The target is a 2OG-Fe(II) oxygenase from Rhodocyclales.

Target sequence: MTNSYPAIQFGHARVIDSFIPATLHKQLTQFFSEPIWFYGWKSNSKKEHIPNGHWNVFFAGHMQGEGEDNCEAELLEQEFFAPINALWQQLKAGPLAGHEPVRVYANAHTYGTDGYVHTDSEQRNYYSTVCYLHPEWKADWAGETVFFNAERSDVMQAVFPRPGRIVSFHGAVPHAARAPSRDCPALRICLVFKTRLPA

Starting nanobody, numbered sequentially along the chain: QVKLEESGGGLVQAGGSLRLSCAASGSIFGQYVMGWFRQAPGKEREFVADIKLFTDYTYYADSVKGRFTIYRDNYKNTVYLQMNSLKPEDTAVYYCNAVTFPDGEHYWGQGTQVTVSS

In silico complex, binder last:
Amino acid sequence: MTNSYPAIQFGHARVIDSFIPATLHKQLTQFFSEPIWFYGWKSNSKKEHIPNGHWNVFFAGHMQGEGEDNCEAELLEQEFFAPINALWQQLKAGPLAGHEPVRVYANAHTYGTDGYVHTDSEQRNYYSTVCYLHPEWKADWAGETVFFNAERSDVMQAVFPRPGRIVSFHGAVPHAARAPSRDCPALRICLVFKTRLPA
Amino acid sequence: QVKLEESGGGLVQAGGSLRLSCAASGSIFGQYVMGWFRQAPGKEREFVADIKLFTDYTYYADSVKGRFTIYRDNYKNTVYLQMNSLKPEDTAVYYCNAVTFPDGEHYWGQGTQVTVSS
């Protein structure tokens, strides 16, 4: 039996469910229930507008874009982040085979912490993978990840943030994390792997 | 608001050592990356080294690997750059830097001069 996942098509997010082994999934949700969050990250620093920061924790990757990229080695050396590295190894062995990590971090959102529409990279070989790790999610809580056409004039795809769901997309696809609704009592938790696929 | 103050620069002969210090005042949170850039006359500012305050993980420019060591005092908002085996090419103004996220706001010190004579 061959291990194959559909290719990540430009302009379309690839959605995979039931990927994370049950034991690892529980470890991840428990990890993100701890007081690890830092407030203040904003998804679009180019715009002057009302501050609407959200919560973030940074696991690995060079923040300033200089020097040799050691993201995978950095993640491995951080024993406290073992569940994050375990998920990366699962992804690398399957749906992200051939990818190299560039940055690994997590975001948490509540009502009022929407991200603005943006792209993650202009480079064609760069990808983003989002793993939803809140323990439950209900339809009236909103919080979809929405993907737009190149002109940002229409929604091409909306992804419900189902617990354990893995979403991968090309970095040049415009997208936004919509905030949870006012009725949502939970954090919307996304673990993000920014990767590149060498030629 | 974060303010950065460098010290420890000076004149040293090739092969010598210096230790730079960067003291941060204001609110520093565990996600800050603090480090050093340098700028020689007529050249662009270049990355030297940084350290993640949350994990103590360090990065170095290739030109200084093995000669420079960045570290911090866990009880102070102070980062140090130990510079060994200094070369004339290391002559520059050294700037302390702090940043919270990729594309985040950068905070800079005023710089400290390092001069390595042959």
């Amino acid at each position: 039996m061959t291990n194959s996942y559909p290719a990540i098509q430009f302009g379309h997010a690839r959605v995979i469910d039931s990927f994370i082994p049950a034991t690892l999934h529980k470890q991840l949700t428990q990890f993100f229930s701890e007081p690890i969050w830092f407030y203040g990250w904003k998804s679009n620093s180019k715009k002057e507008h009302i501050p609407n920061g959200h919560w973030n924790v940074f696991f690995a990757g060079h923040m300033q874009g200089e020097g040799e990229d050691n993201c995978e080695a950095e993640l491995l050396e951080q024993e406290f982040f073992a569940p994050i590295n375990a998920l990366w190894q699962q992804l690398k062995a399957g749906p992200l085979a051939g990818h190299e990590p560039v940055r690994v971090y997590a975001n948490a959102h509540t009502y009022g912490t929407d991200g603005y529409v943006h792209t993650d990279s202009e480079q064609r070989n760069y990808y983003s993978t989002v793993c939803y790790l809140h323990p439950e999610w209900k339809a009236d809580w909103a919080g979809e990840t929405v993907f737009f056409n190149a002109e940002r004039s229409d929604v091409m795809q909306a992804v419900f943030p189902r617990p354990g769901r893995i979403v991968s997309f090309h970095g040049a696809v415009p997208h936004a994390a919509r905030a949870p609704s006012r009725d949502c009592p939970a954090l919307r938790i996304c673990l993000v792997f920014k990767t590149r696929l060498p030629a | 608001q974060v303010k950065l103050e460098e010290s420890g620069g000076g004149l040293v002969q090739a092969g010598g050592s210096l230790r730079l210090s960067c003291a941060a005042s204001g609110s520093i949170f565990g996600q800050y990356v603090m480090g050093w850039f340098r700028q020689a006359p007529g050249k662009e500012r270049e990355f030297v080294a940084d350290i993640k305050l949350f994990t103590d993980y360090t990065y170095y420019a290739d030109s200084v690997k093995g000669r420079f060591t960045i570290y911090r005092d866990n009880y102070k908002n102070t980062v140090y750059l130990q510079m060994n085996s200094l070369k004339p090419e290391d002559t520059a103004v050294y700037y302390c830097n702090a940043v919270t996220f990729p594309d985040g706001e950068h905070y800079w010190g005023q710089g400290t001069q390092v001069t390595v004579s042959s």

All structures and binding effects here are computed rather than measured, and they may be mistaken.

Q: The binder's Tyr57, in CDR2, rests against Glu74 on a target helix. What does Tyr57Leu do?

A: The variant is predicted to bind far worse, and no reliable pose emerges. Leucine lacks tyrosine's flat ring and hydroxyl, which may suit this acidic surface better. The starting design remains the running best.

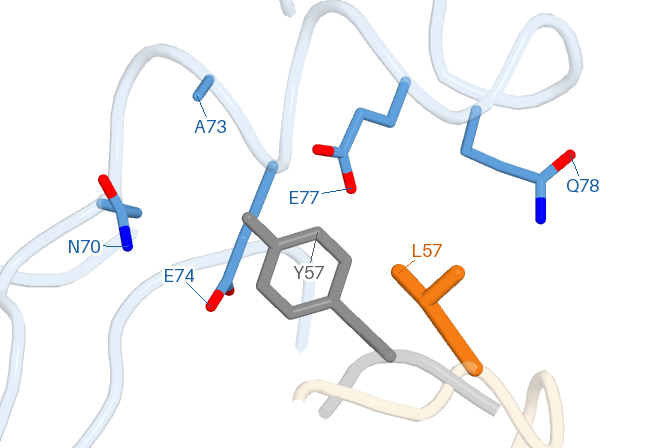
Tyr57Leu near target Glu74, Glu77 and Gln78, with the old side chain gray, the new one orange and target residues blue. These views use one predicted model apiece and draw its polar contacts as dashes; the text counts only contacts that most of the models share.

Q: In CDR3, Thr100 grazes target Met63, while Phe101 lies against target Gly40, Trp41 and Asn56. What comes of Thr100Trp/Phe101Ser?

A: Predicted binding is about the same, so the pair is not kept. Trp100 covers target Tyr39, Gly40 and Trp41, Ser101 retains only Trp41, and the binder's Gln31 gains contact with target Phe58. One ring may simply stand in for the other.

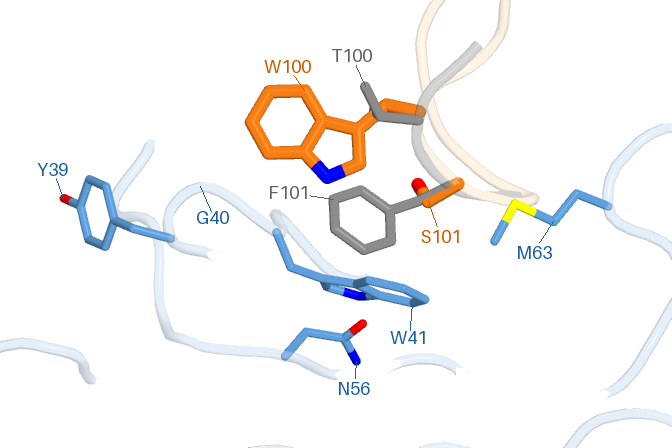
Thr100Trp/Phe101Ser with target Tyr39, Gly40, Trp41, Asn56 and Met63.

Q: Gly30 in CDR1 brushes target Phe38, and Phe54 in CDR2 meets both Phe38 and Phe81. How does Gly30Met/Phe54Val fare?

A: It is predicted to bind worse and is dropped. Met30 finds no lasting partner, Val54 reaches only Phe38, and CDR3 loses contacts with target Asn56 and Arg103. Valine may be too short, though either substitution could be responsible.

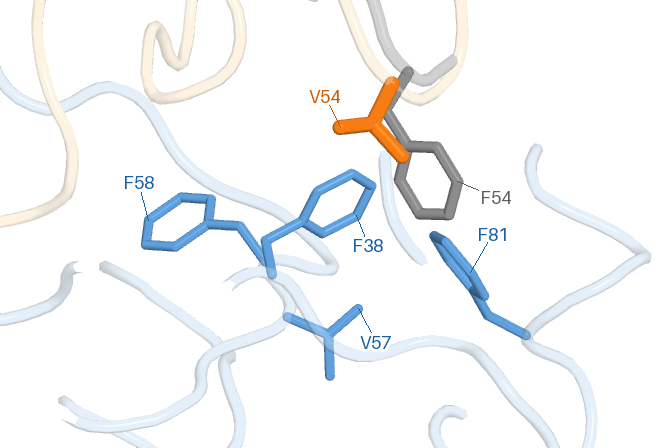
Phe54Val beside target Phe38, Val57, Phe58 and Phe81.

Q: Tyr57 touches target Glu74, while Tyr59, also in CDR2, hydrogen-bonds to it and lies against target Gly61 and His62. What about Tyr57Arg/Tyr59His?

A: This variant is predicted to bind far worse, with no dependable pose, and is set aside. Arginine looks a natural partner for glutamate, but giving up both tyrosines may cost more than the charge returns.

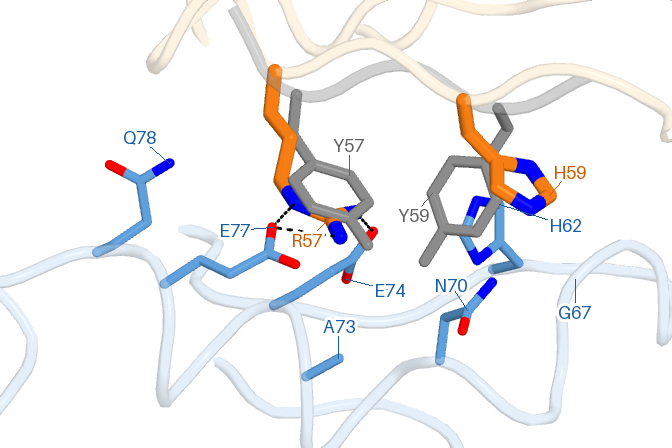
Tyr57Arg/Tyr59His near target His62, Glu74 and Glu77.

Q: Gln31 in CDR1 touches target Phe38 and hydrogen-bonds to the backbone of target Asn56, while Phe54 contacts Phe38 and Phe81. What follows from Gln31Asn/Phe54Leu?

A: The pair is predicted to bind better and becomes the running best. Both smaller residues still touch Phe38, but the Asn56 bond and Phe81 contact disappear, as does the packing of binder Lys52 on target Phe58. These losses do not explain the gain, and neither substitution can be credited alone.

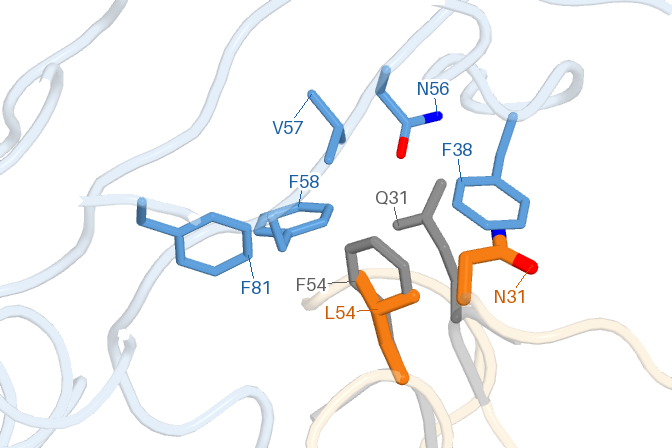
Gln31Asn/Phe54Leu with target Phe38, Asn56, Val57, Phe58 and Phe81.

Q: Phe29 in CDR1 leans on target Phe38. Lys52 in CDR2 forms a salt bridge with target Glu74 and a hydrogen bond to the backbone of Gly61. Where does Phe29Asn/Lys52Gln lead?

A: To a new running best, predicted to bind better. The pose shifts, with Asn29 still on Phe38. Gln52 hydrogen-bonds to target His62, Gln78 and the Phe59 backbone, while Asn31 gains bonds to target Asn56 and the Phe58 backbone and packs against Val57. The binder's Phe47, Asp50 and Tyr59 lose contacts with His62.

An amide both donates and accepts hydrogen bonds, so glutamine may fit this polar spot better than lysine, although Asn29 could share the credit.

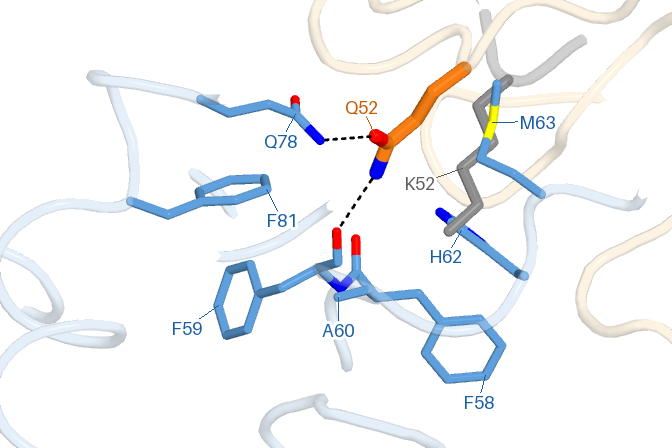
Lys52Gln among target Phe59, His62, Met63 and Gln78.

Q: Val33 in CDR1 sits against target His62 and Met63, and Asp103 in CDR3 forms a salt bridge with the target's Arg103. What is the effect of Val33Ile/Asp103Tyr?

A: The variant is predicted to bind far worse, lacks a credible pose and is discarded. Tyrosine cannot supply the negative charge, and isoleucine may crowd the target loop. Either could account for the result.

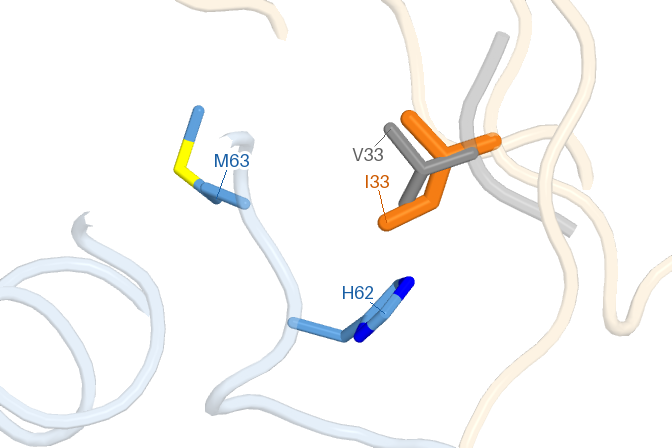
Val33Ile beside target His62 and Met63.

Q: Tyr57 now contacts target Met63, Glu74, Glu77 and Gln78, with a hydrogen bond to Glu77. How does Tyr57Arg do on its own?

A: It is predicted to bind worse, so tyrosine stays. Arg57 forms salt bridges with target Glu66 and Glu77 and still touches Glu74, but leaves Met63 and Gln78, even as binder Gln52 picks up Met63. Charge pairing probably fails to repay the ring's broad packing.

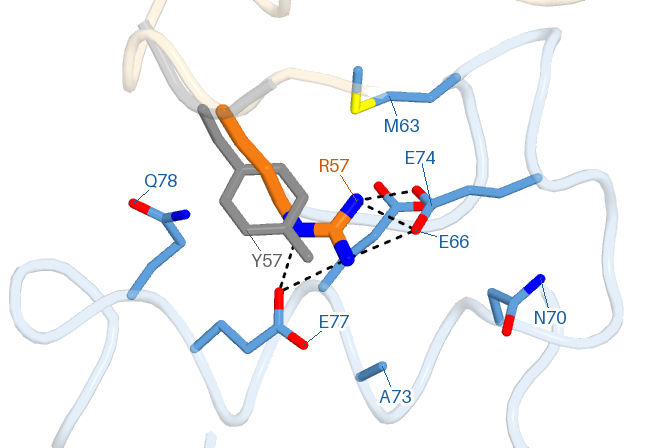
Tyr57Arg with target Met63, Glu66, Glu74, Glu77 and Gln78.

Q: Gly30 makes only glancing contact with target Phe38. What happens with Gly30Ser?

A: Small as the substitution is, the variant is predicted to bind far worse and is not retained. Ser30 does pack against Phe38, but neighbouring Asn31 loses target Val57. Glycine may permit a backbone shape that positions the rest of CDR1.

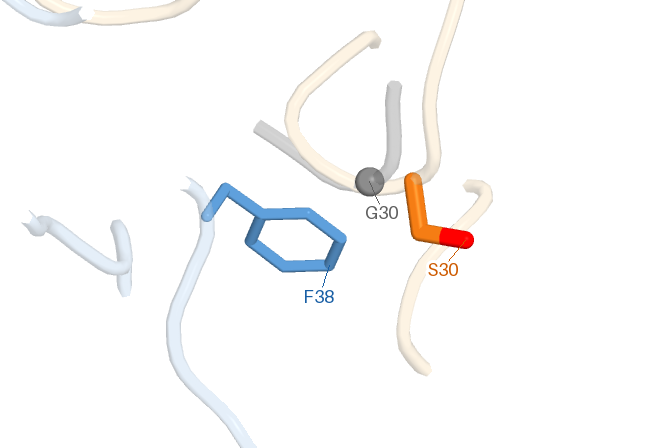
Gly30Ser next to target Phe38.

Q: Leu54 currently touches target Phe38 and Phe81, while Tyr59 lies along target Gly65 and Glu66, hydrogen-bonding to the latter. What does Leu54Ile/Tyr59Arg bring?

A: No trustworthy pose is found for this pair, which is predicted to bind far worse and is left behind. Isoleucine branches closer to the backbone and may fit poorly, or arginine may be unable to replace the ring against the target loop.

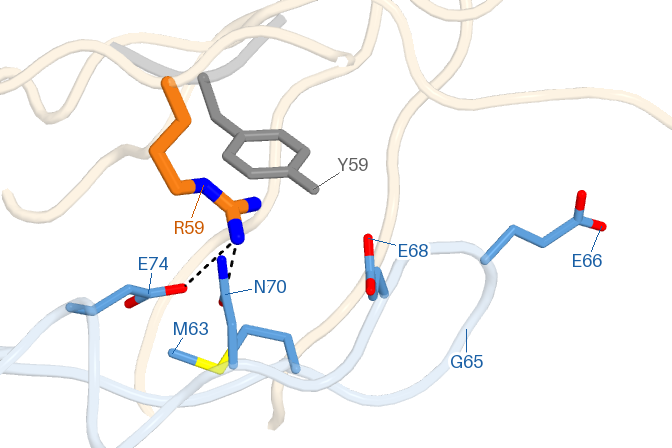
Tyr59Arg near target Gly65, Glu66 and Glu68.

Q: Ile51 in CDR2 has only a faint contact with target Met63. What should we expect of Ile51Thr?

A: This variant is predicted to bind far worse, without a settled pose, and Ile51 stays. The contacts offer little explanation. This position usually faces the nanobody's core, so a smaller, polar residue may loosen the support under CDR2.

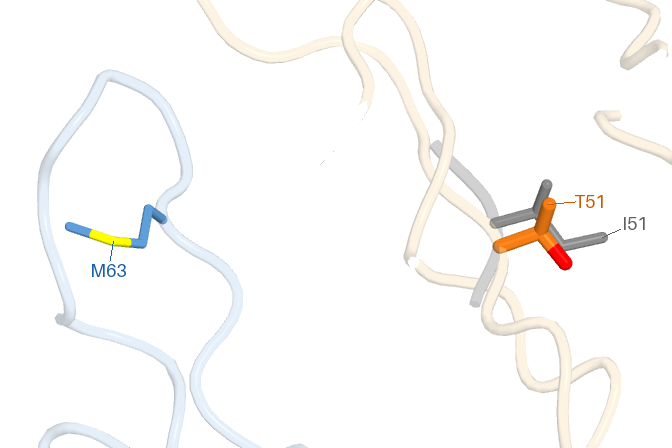
Ile51Thr near target Met63.

Q: Phe101 now packs against target Phe58, His62 and Arg103. How does Phe101Trp compare?

A: It is predicted to bind better and takes over as the running best. Trp101 keeps all those partners and adds target Gly61 and Tyr105. The larger ring probably fills the space between the target's loop and strands more completely.

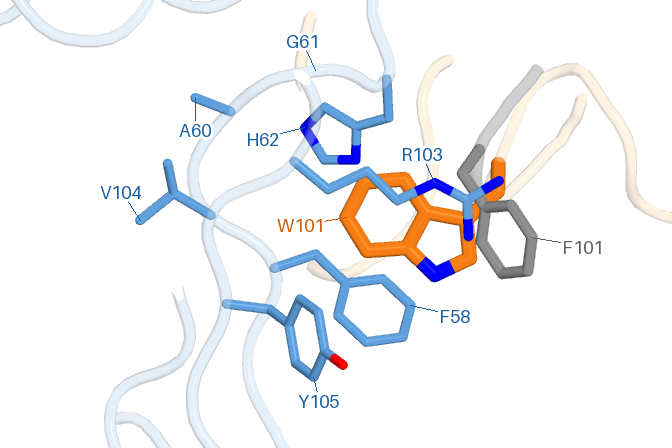
Phe101Trp among target Phe58, Gly61, His62, Arg103 and Tyr105.

Q: Asn29 rests on target Phe38. What does Asn29Leu do there?

A: The variant is predicted to bind far worse, yields no convincing pose and is rejected. Leucine would seem a good match for an aromatic neighbour, so the contact does not explain this. Asparagine may instead help shape CDR1.

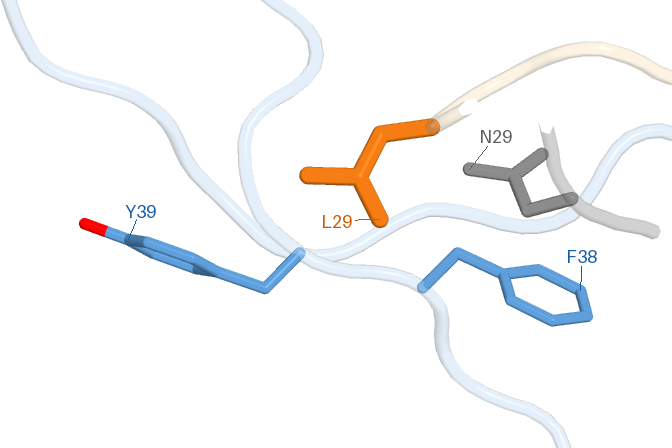
Asn29Leu, laid onto the earlier design's pose, near target Phe38 and Tyr39.

Q: Asn29 contacts target Phe38, which Gly30 only skims. What about Asn29Phe/Gly30Leu?

A: Here the design is predicted to bind far worse, again without a reliable pose, and the running best stands. Phe29 was compatible with a pose in earlier designs, so losing the glycine is a plausible cause, though the two effects cannot be separated.

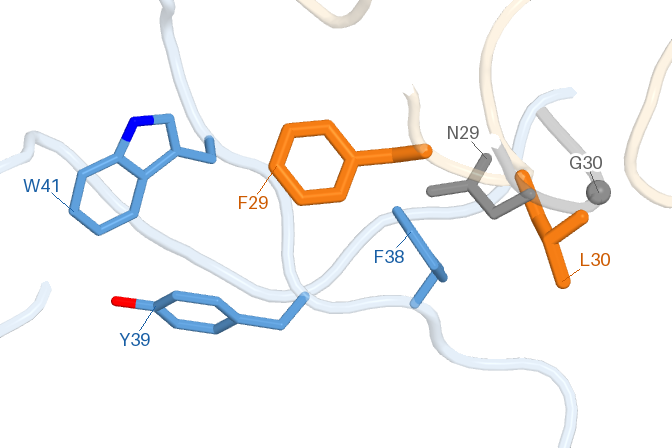
Asn29Phe/Gly30Leu near target Phe38, Tyr39 and Trp41.

Q: With Asn29 left in place, Gly30 still just brushes target Phe38. How does Gly30Ile turn out?

A: It is predicted to bind far worse and is not adopted. Ile30 packs against Phe38, and binder Tyr59 and Pro102 gain target Gln64 and Trp41, respectively. However, Gln52 loses its bonds to target Gln78 and the Phe59 backbone, and framework Phe37 leaves Gln64. A side chain here probably disturbs how the whole binder sits.

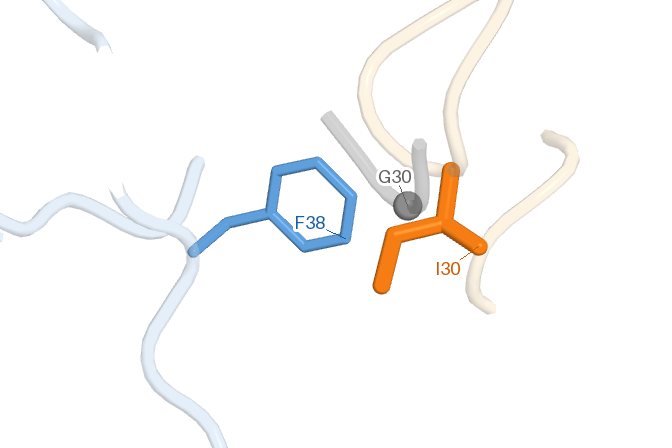
Gly30Ile next to target Phe38.

The best design overall carries Phe29Asn/Gln31Asn/Lys52Gln/Phe54Leu/Phe101Trp. It is predicted to bind far better than the start, and its modelled interface is confident.

Final sequence: QVKLEESGGGLVQAGGSLRLSCAASGSINGNYVMGWFRQAPGKEREFVADIQLLTDYTYYADSVKGRFTIYRDNYKNTVYLQMNSLKPEDTAVYYCNAVTWPDGEHYWGQGTQVTVSS

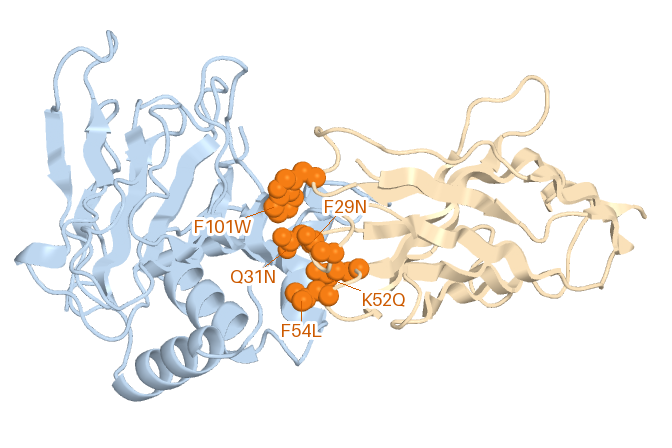
The final complex, with the target pale blue, the binder pale orange and side chains that differ from the start as orange spheres.

Q: What does this target want from a binder?

A: The predictions favor a large aromatic at binder position 101, with tryptophan spanning target Phe58, His62, Arg103 and Tyr105. They also favor tyrosines at 57 and 59 against the acidic patch of target Glu66, Glu74 and Glu77. Amides at 31 and 52 hydrogen-bond to the target's backbone and polar side chains, Leu54 covers target Phe38, Val57 and Phe81, and Asn29 also rests on Phe38. These last four residues arrived in pairs, so their individual worth is less certain.

The favored design also keeps binder Asp103 paired with target Arg103, Val33 against target His62 and Met63, and Phe37, Phe47, Asp50, Asn97 and Val99 around target Gln64.

The predictions argue against replacing Gly30, putting leucine at 29 or threonine at 51, and trading Tyr57 for leucine or arginine. A residue that hardly touches this target may still be holding a binding loop in shape.